Side-chain substitutions in a minibinder for a bacterial phosphatase domain

The target is a phosphotyrosine protein phosphatase I domain-containing protein from Eubacteriales, and the binder is a helical miniprotein of 91 residues.

Target sequence: MGPGLVRGKGVSMVLFVDINDICRAPLAAALYQRACGKPAYSAGVYADEGAALCKAVCPPLIGAHRSRQLSAAMLEKADDVWCVTAAIARHLAEEHPQQAHKIHAMADIEDPFGMGNEAYARCADEIRAQVEELP

Starting design: MTIEEVEKKIKELEEQMEELHEEYKEIREAGNKELAEKFDPKEVKTNKDVRKAYEKIADEYEKPREKLEKQINKLFKQYGKATDELRRLKQ

The predicted pose of the binder on its target:
């Protein structure tokens, strides 16, 4: 068998979930990936498939992003699922009981929508602090 | 509120959010259809006046998305409160 790259395939693939996939979840995925060097993705429970990031989020930090509608296949494929609020985690666990064991809640991250640029900066700082402490 | 009343509220909120989410899909599909019918992608890419006309129509379909997004977020906050209340009542 080849070098440790094959063993690296067992590394956790992490999914971050919000209501939509235009701010908190894609930012969490990007920050987690930078902090841990591991693949991370995002999706929304009620996403507008293909939508771009909201304007207040800094695009160069996240790069190109297209909103994803959460699917059962994504939940099955992910090793761990992190929801930006406990309400979202409970919703997912109820809708997908076979996946509940890997669905987790972050400490609730306030939705910055409509609250101005400072709210988005605080949201980003809170997300960064939390994702740096995830397993 | 009773357990049954809270459970009914939760179901109503889920149905409302799903209806709004279906409206998202319908608006996106209608916009994609109109743009495909009216514009050649090659001309949009290469002709500034055609691209501007394309973008004007695309923007008209994007505006109602913001309203629906606000509505879904608001309903989800209510949903979270209702599910918290249900847990308290079942303690």
């Amino acid at each position: 068998m080849g070098p440790g790259l094959v063993r690296g395939k067992g590394v956790s693939m992490v999914l971050f979930v919000d209501i939509n996939d235009i701010c908190r979840a894609p930012l969490a995925a990007a920050l987690y990936q930078r902090a841990c060097g591991k693949p991370a993705y995002s999706a929304g429970v009620y996403a507008d498939e293909g939508a771009a990031l909201c304007k207040a989020v800094c695009p160069p930090l996240i790069g190109a992003h297209r909103s994803r509608q959460l699917s059962a296949a994504m939940l099955e494929k992910a090793d761990d699922v992190w929801c930006v609020t406990a309400a979202i985690a409970r919703h997912l666990a109820e809708e997908h009981p076979q996946q509940a064991h890997k669905i987790h809640a972050m400490a609730d991250i306030e939705d910055p929508f409509g609250m101005g640029n400072e709210a988005y900066a605080r949201c980003a700082d809170e997300i960064r602090a939390q994702v740096e402490e995830l397993p | 509120m009773t357990i049954e009343e809270v459970e009914k509220k939760i179901k109503e909120l889920e149905e409302q959010m799903e209806e709004l989410h279906e409206e998202y899909k319908e608006i996106r599909e209608a916009g994609n259809k109109e743009l495909a019918e009216k514009f050649d992608p090659k001309e949009v890419k290469t002709n500034k006046d055609v691209r501007k006309a394309y973008e004007k129509i695309a923007d008209e379909y994007e505006k109602p998305r913001e309203k629906l997004e606000k509505q879904i977020n608001k309903l989800f906050k209510q949903y979270g409160k209702a599910t918290d209340e249900l847990r308290r009542l079942k303690q």

All structures here are computed models, and all effects on binding are predicted from them rather than measured.

The starting design meets the target with two helices. On binder helix 1, Met17 and His21 rest against target Tyr46, while Tyr24 and Arg28 reach target Asp48 in the same loop. On helix 3, Arg65 also pairs with that aspartate, Glu69 and Asn73 hydrogen-bond to target Asn20, and Phe76 lies among largely nonpolar side chains. Farther along, binder Tyr79 and Asp84 meet His91 and Arg90 on a target helix. This design is the current lead until a mutant improves on it.

1. The E18M variant is predicted to be a weaker binder than the current lead. Glu18, on binder helix 1, only grazes target Tyr46, and the methionine mutant cannot be placed reliably on the target. So slight an original contact does not explain the loss, and Glu18 stays.

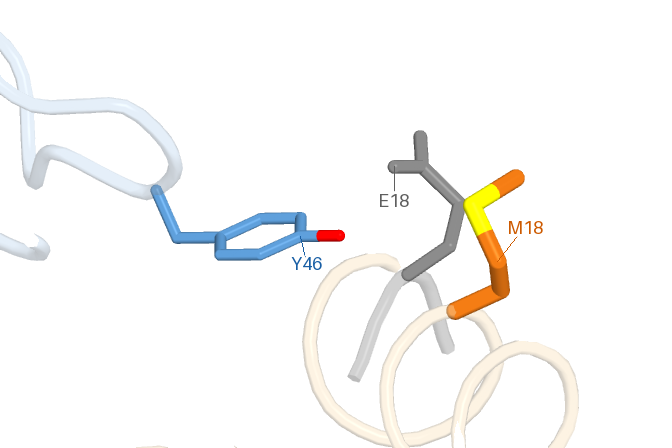
E18M is overlaid on the earlier pose near target Tyr46, with the old side chain gray, the new one orange and the target blue. These views use one predicted model apiece and draw its polar contacts as dashes; the text goes by what most predictions agree on, which may be fewer bonds.

2. With E14K, the predicted affinity for the target rises. Glu14, on binder helix 1, sits close to the like charge of target Glu95, whereas lysine forms a salt bridge with it. Turning a repulsion into an attraction probably accounts for the gain, and this mutant becomes the current lead.

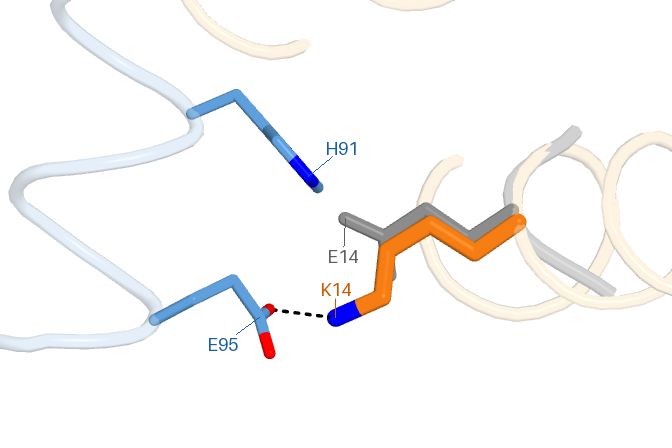
E14K is shown with target His91 and Glu95.

3. The F76Q form is expected to grip the target far less tightly. Binder Phe76 nestles against target Ile19, Tyr46, Ala87, Ile88 and His91, and with glutamine no dependable binding mode emerges. A polar amide is presumably a poor substitute for an aromatic ring in such hydrophobic surroundings.

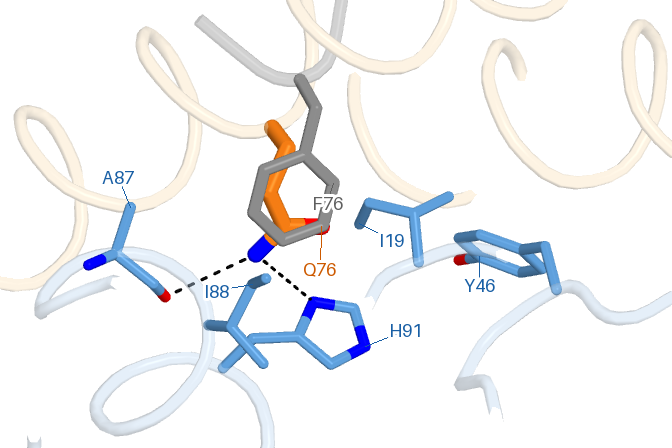
F76Q is shown among target Ile19, Tyr46, Ala87, Ile88 and His91.

4. The binding prediction for R28L is a large loss. Binder Arg28 lies against target Asp48 and forms a salt bridge with it, while the leucine mutant has no well-defined placement. Leucine is shorter and uncharged, so the missing ion pair is a likely cause.

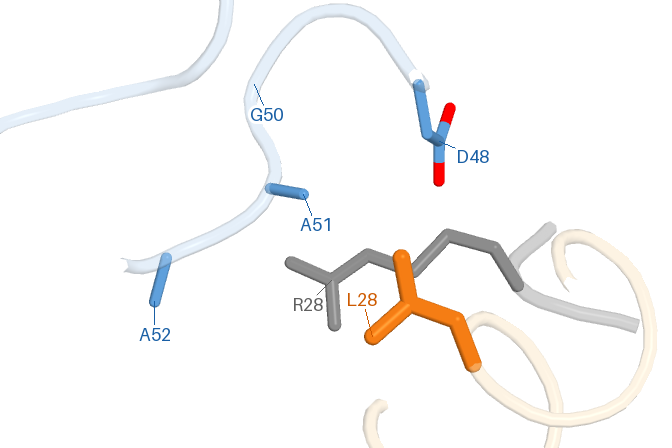
R28L is shown with target Asp48, Gly50, Ala51 and Ala52.

5. The N73W variant is computed to be a much weaker binder. In the current lead, Asn73 on helix 3 hydrogen-bonds to target Asp111. The mutant gives no trustworthy model of the complex, perhaps because a bulky indole cannot fit where the small amide makes its polar contact.

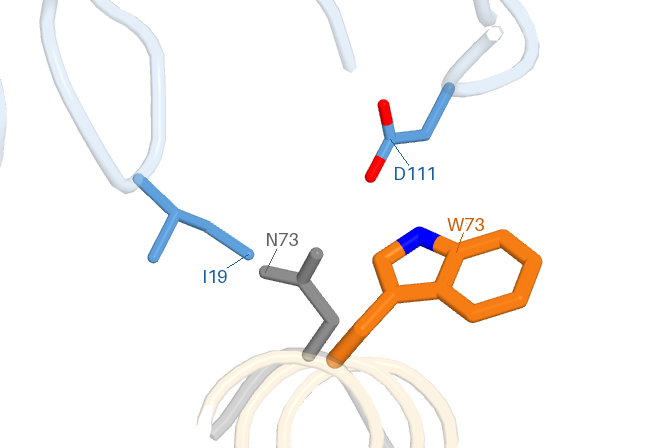
N73W is shown with target Ile19 and Asp111.

6. With D84P, the modelled affinity stays about where it was. Binder Asp84 forms a salt bridge with target Arg90, which proline scarcely reaches, and binder Arg87 also loses its packing against that arginine. Proline usually disturbs a helix, so this late stretch of helix 3 appears forgiving. With nothing gained, Asp84 is kept.

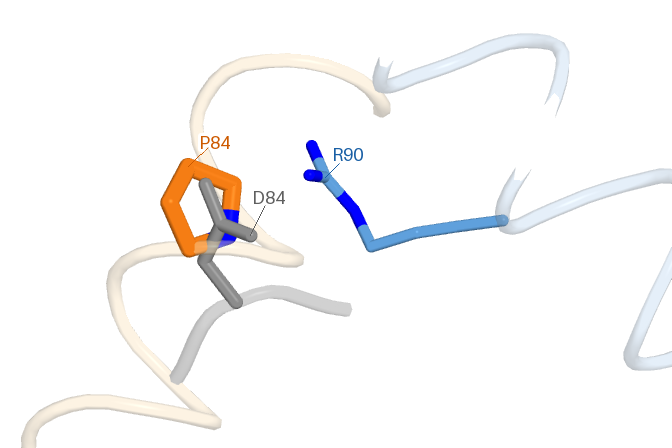
D84P is shown beside target Arg90.

7. The H21V form is predicted to hold the target about as tightly as the current lead. Binder His21 rests on target Tyr46 and hydrogen-bonds to the backbone of target Ala47, and valine keeps only the packing. Meanwhile, binder Arg87 exchanges its packing against target Arg90 for a salt bridge with target Glu94, which may offset the lost bond. The mutation is not adopted.

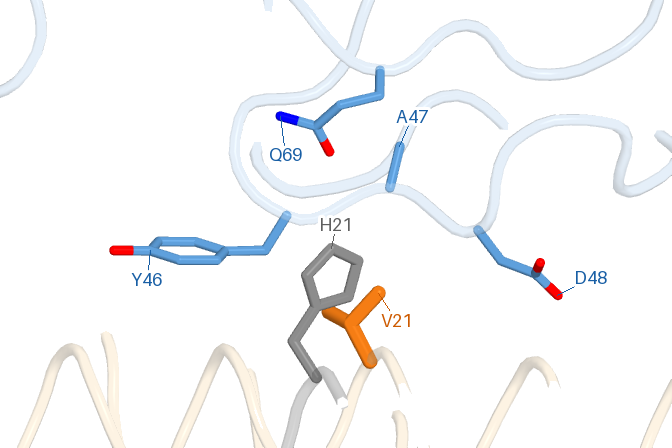
H21V is shown with target Tyr46, Ala47, Asp48 and Gln69.

8. The computed verdict on E69D is essentially no change in binding. At this position on binder helix 3, glutamate and aspartate both hydrogen-bond to target Asn20. The shorter side chain preserves both charge and partner, which fits the result, and Glu69 remains.

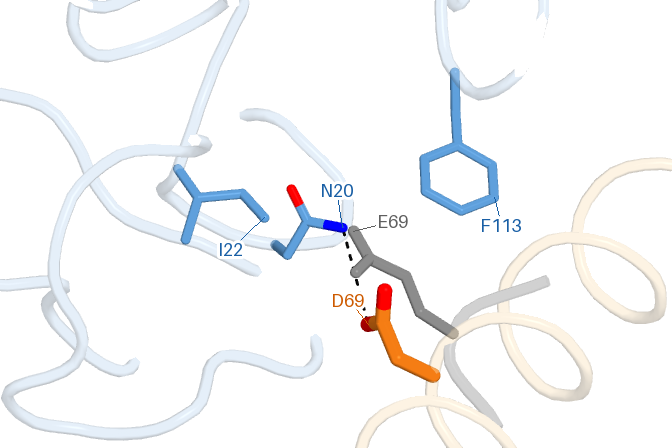
E69D is shown with target Asn20, Ile22 and Phe113.

9. The Y79L variant is expected to bind more weakly than the current lead. Binder Tyr79 offers target His91 both a packing surface and a hydrogen bond, but leucine hardly meets it. Binder Arg87 also stops packing against target Arg90. Tyrosine's reach and hydroxyl group seem to suit the histidine better than a short aliphatic chain does.

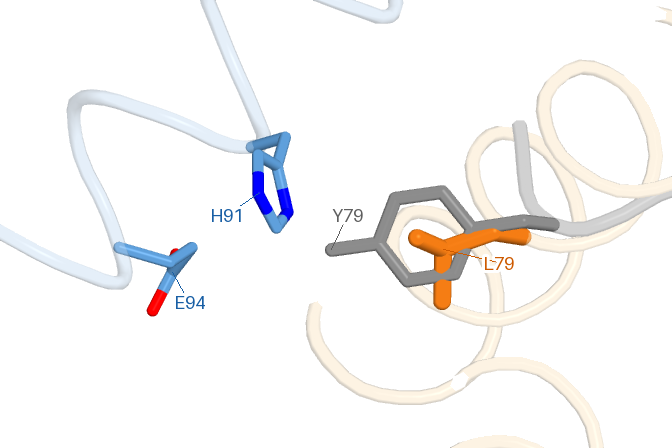
Y79L is shown with target His91 and Glu94.

10. With H21E, the predicted affinity falls sharply. Binder His21 contacts target Tyr46 and the Ala47 backbone, whereas the mutant cannot be positioned with confidence. Glutamate lacks a ring, ordinarily donates no side-chain hydrogen bond and brings negative charge toward an acidic loop, any of which could contribute.

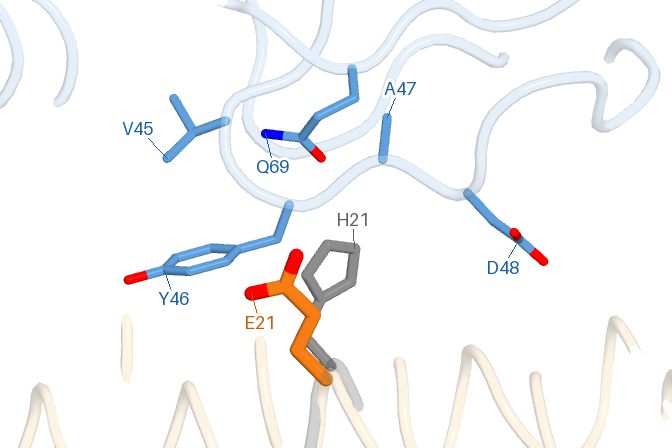
H21E is overlaid on the earlier pose with target Val45, Tyr46, Ala47, Asp48 and Gln69.

11. The H21I form is modelled as gripping the target much less tightly. Isoleucine cannot reproduce the histidine's hydrogen bond to target Ala47, and no reliable complex results. Yet valine also lacks that bond and is tolerated. The extra carbon may fit poorly, but the contacts do not explain so large a difference.

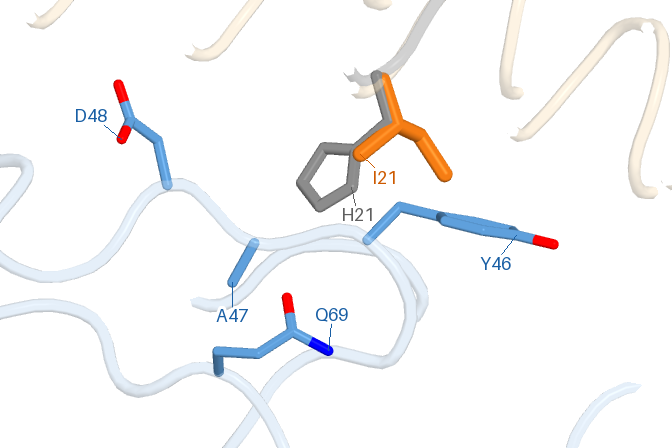
H21I is overlaid on the earlier pose with target Tyr46, Ala47, Asp48 and Gln69.

12. The binding prediction for Y24I is a large gain. At this position on binder helix 1, tyrosine and isoleucine both lie against target Asp48. The contacts change elsewhere: binder Arg28 gains a hydrogen bond to the backbone of target Glu49, and binder Glu69 comes near the like charge of target Asp48. The smaller side chain may let the loop settle more snugly. Y24I joins E14K in the current lead.

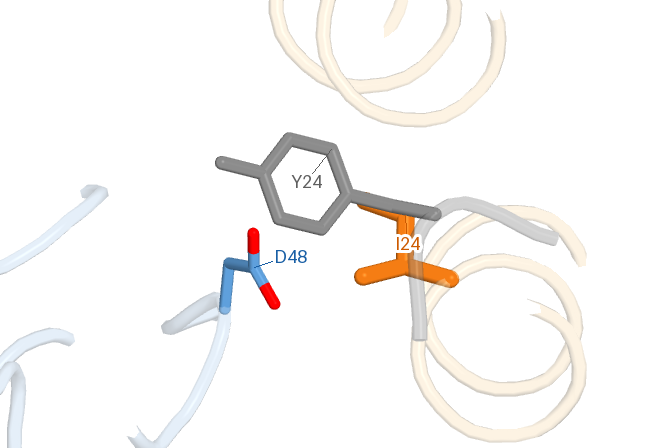
Y24I is shown beside target Asp48.

13. The R87E variant is predicted to bind much like the current lead. Binder Arg87 presses against target Arg90 despite their shared charge, and glutamate makes only marginal contact there. Binder Thr83 gains a hydrogen bond to that arginine, and binder Arg28 now touches target Glu49. This charge reversal creates no salt bridge, which may be why it brings no benefit, and it is set aside.

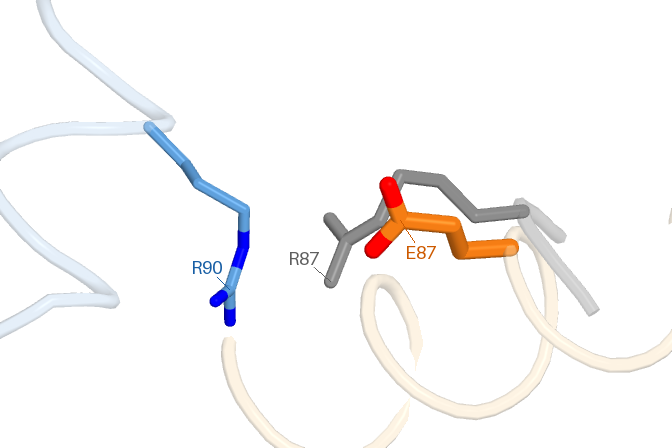
R87E is shown beside target Arg90.

14. With E18D, the computed affinity is about unchanged. Aspartate hydrogen-bonds to target Tyr46, which binder Glu18 merely brushes, and binder Arg28 and Thr83 gain the same contacts as in the previous mutant. A new hydrogen bond may do little more than replace one to water. Glu18 is retained.

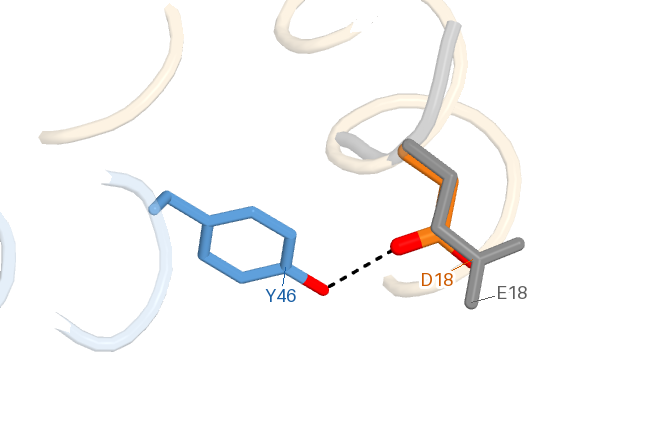
E18D is shown beside target Tyr46.

15. The F76L form is expected to hold the target less tightly. Leucine keeps the ring's contacts with target Ile19 and His91 but loses Tyr46, Ala87 and Ile88. Binder Arg28 and Tyr79 also lose hydrogen bonds, and new contacts, including a salt bridge from binder Asp59 to target Lys55, do not make up the difference. Taken with F76Q, this suggests that the site needs size as well as hydrophobicity.

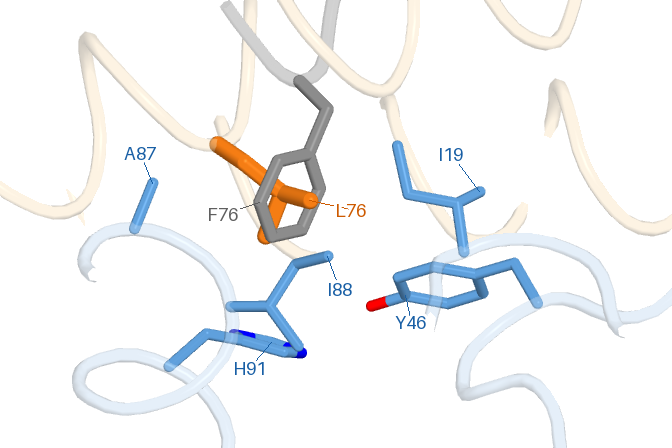
F76L is shown among target Ile19, Tyr46, Ala87, Ile88 and His91.

16. The computed verdict on E69R is a gain in binding. Binder Glu69 hydrogen-bonds to target Asn20 but lies near the negative charge of target Asp48, with which arginine instead forms a salt bridge. Binder Asn73 now bonds to target Asn20 and touches Ile19, and binder His21 packs against target Gln69, although binder Arg28 loses its bond to the target Glu49 backbone. Better charge pairing is the likely cause, and E69R enters the current lead.

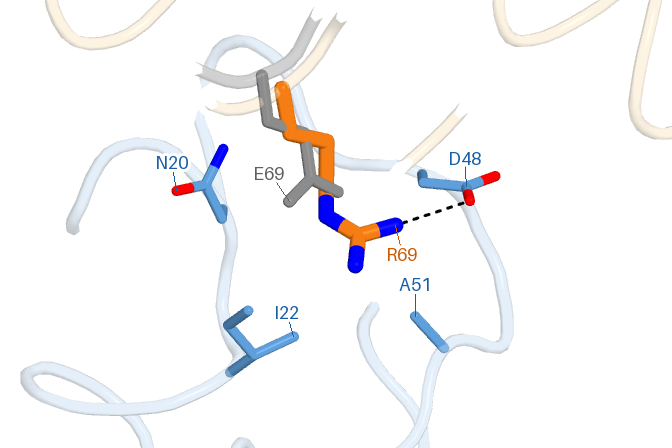
E69R is shown with target Asn20, Ile22, Asp48 and Ala51.

17. The R87Q variant is about level with the current lead in predicted binding. Glutamine replaces the like-charge contact between binder Arg87 and target Arg90 with a hydrogen bond. The exchange looks favorable, but together with R87E it suggests that this position contributes little, and Arg87 stays.

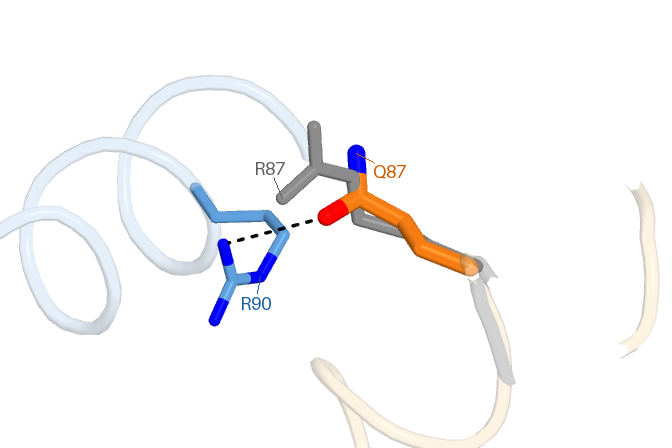
R87Q is shown beside target Arg90.

18. With R28Y, the modelled affinity falls. Binder Arg28 pairs with target Asp48 and touches Glu49, whereas tyrosine lies against target Gly50. Among other shifts, binder Gly80 and Thr83 lose hydrogen bonds to target Arg90. As with leucine, removing the positive charge beside the acidic loop is the probable cost.

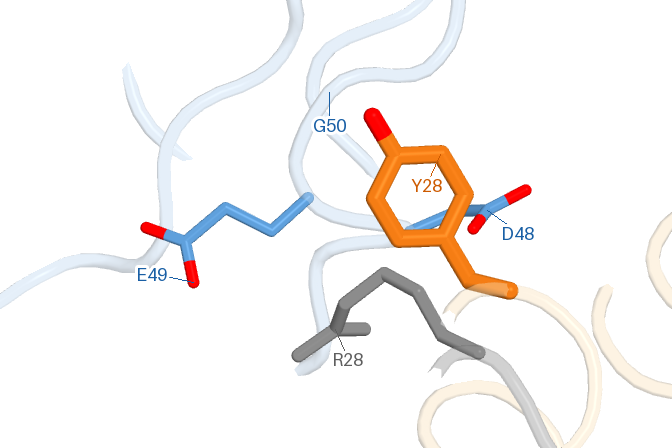
R28Y is shown with target Asp48, Glu49 and Gly50.

19. The H21E form, now made in a lead that includes Y24I and E69R, is predicted to grip less tightly. Glutamate still rests on target Tyr46 but loses the histidine's hydrogen bonds to target Ala47 and Gln69, along with its packing against the latter. Binder Glu62 also approaches the like charge of target Asp48. The loss is milder than before, possibly because the intervening mutations help secure the loop, and His21 is kept.

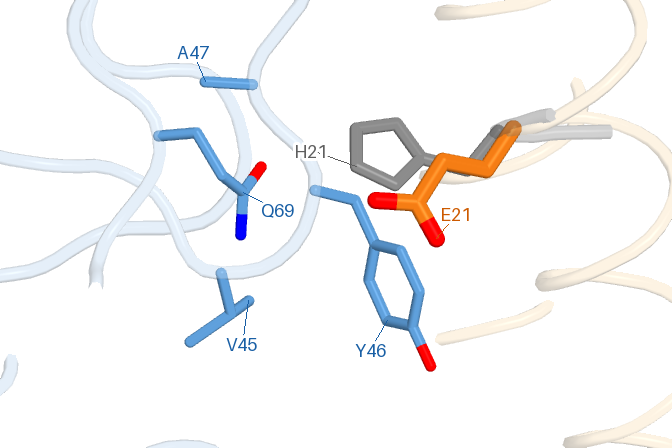
H21E is shown with target Val45, Tyr46, Ala47 and Gln69.

The best design of the series carries E14K, Y24I and E69R. It is predicted to bind far better than the starting design, and its interface is modelled with confidence.

Final design: MTIEEVEKKIKELKEQMEELHEEIKEIREAGNKELAEKFDPKEVKTNKDVRKAYEKIADEYEKPREKLRKQINKLFKQYGKATDELRRLKQ

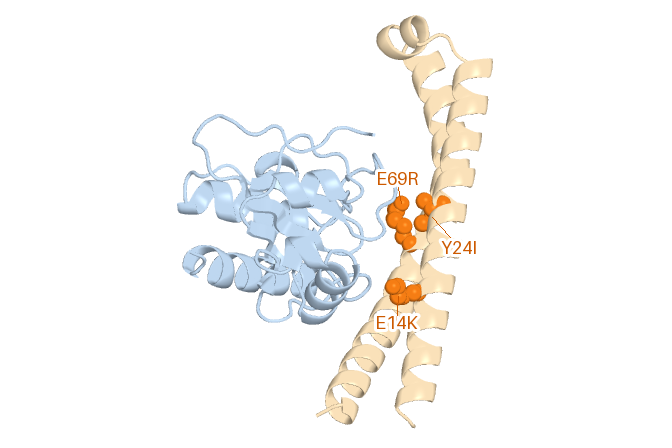
The final complex is shown with the target pale blue, the binder pale orange and the side chains that differ from the start as orange spheres.

Against this target, the predictions favor positive charge facing the acidic residues: binder Arg28, Arg65 and Arg69 around target Asp48, and binder Lys14 opposite target Glu95. At binder position 24, also beside target Asp48, they strongly prefer isoleucine to tyrosine. They favor aromatic rings on helix 3, with Phe76 in the hydrophobic patch between target Ile19, Tyr46 and His91, and Tyr79 against that histidine. The polar contacts are well served by a small amide at binder position 73 and histidine at 21, where valine is tolerated in the one background tried.

The predictions disfavor leucine or tyrosine at binder position 28, smaller or polar replacements at 76, leucine at 79, tryptophan at 73, glutamate or isoleucine at 21, and methionine at 18. The changes tried at binder positions 84 and 87, facing target Arg90, make little difference to predicted binding.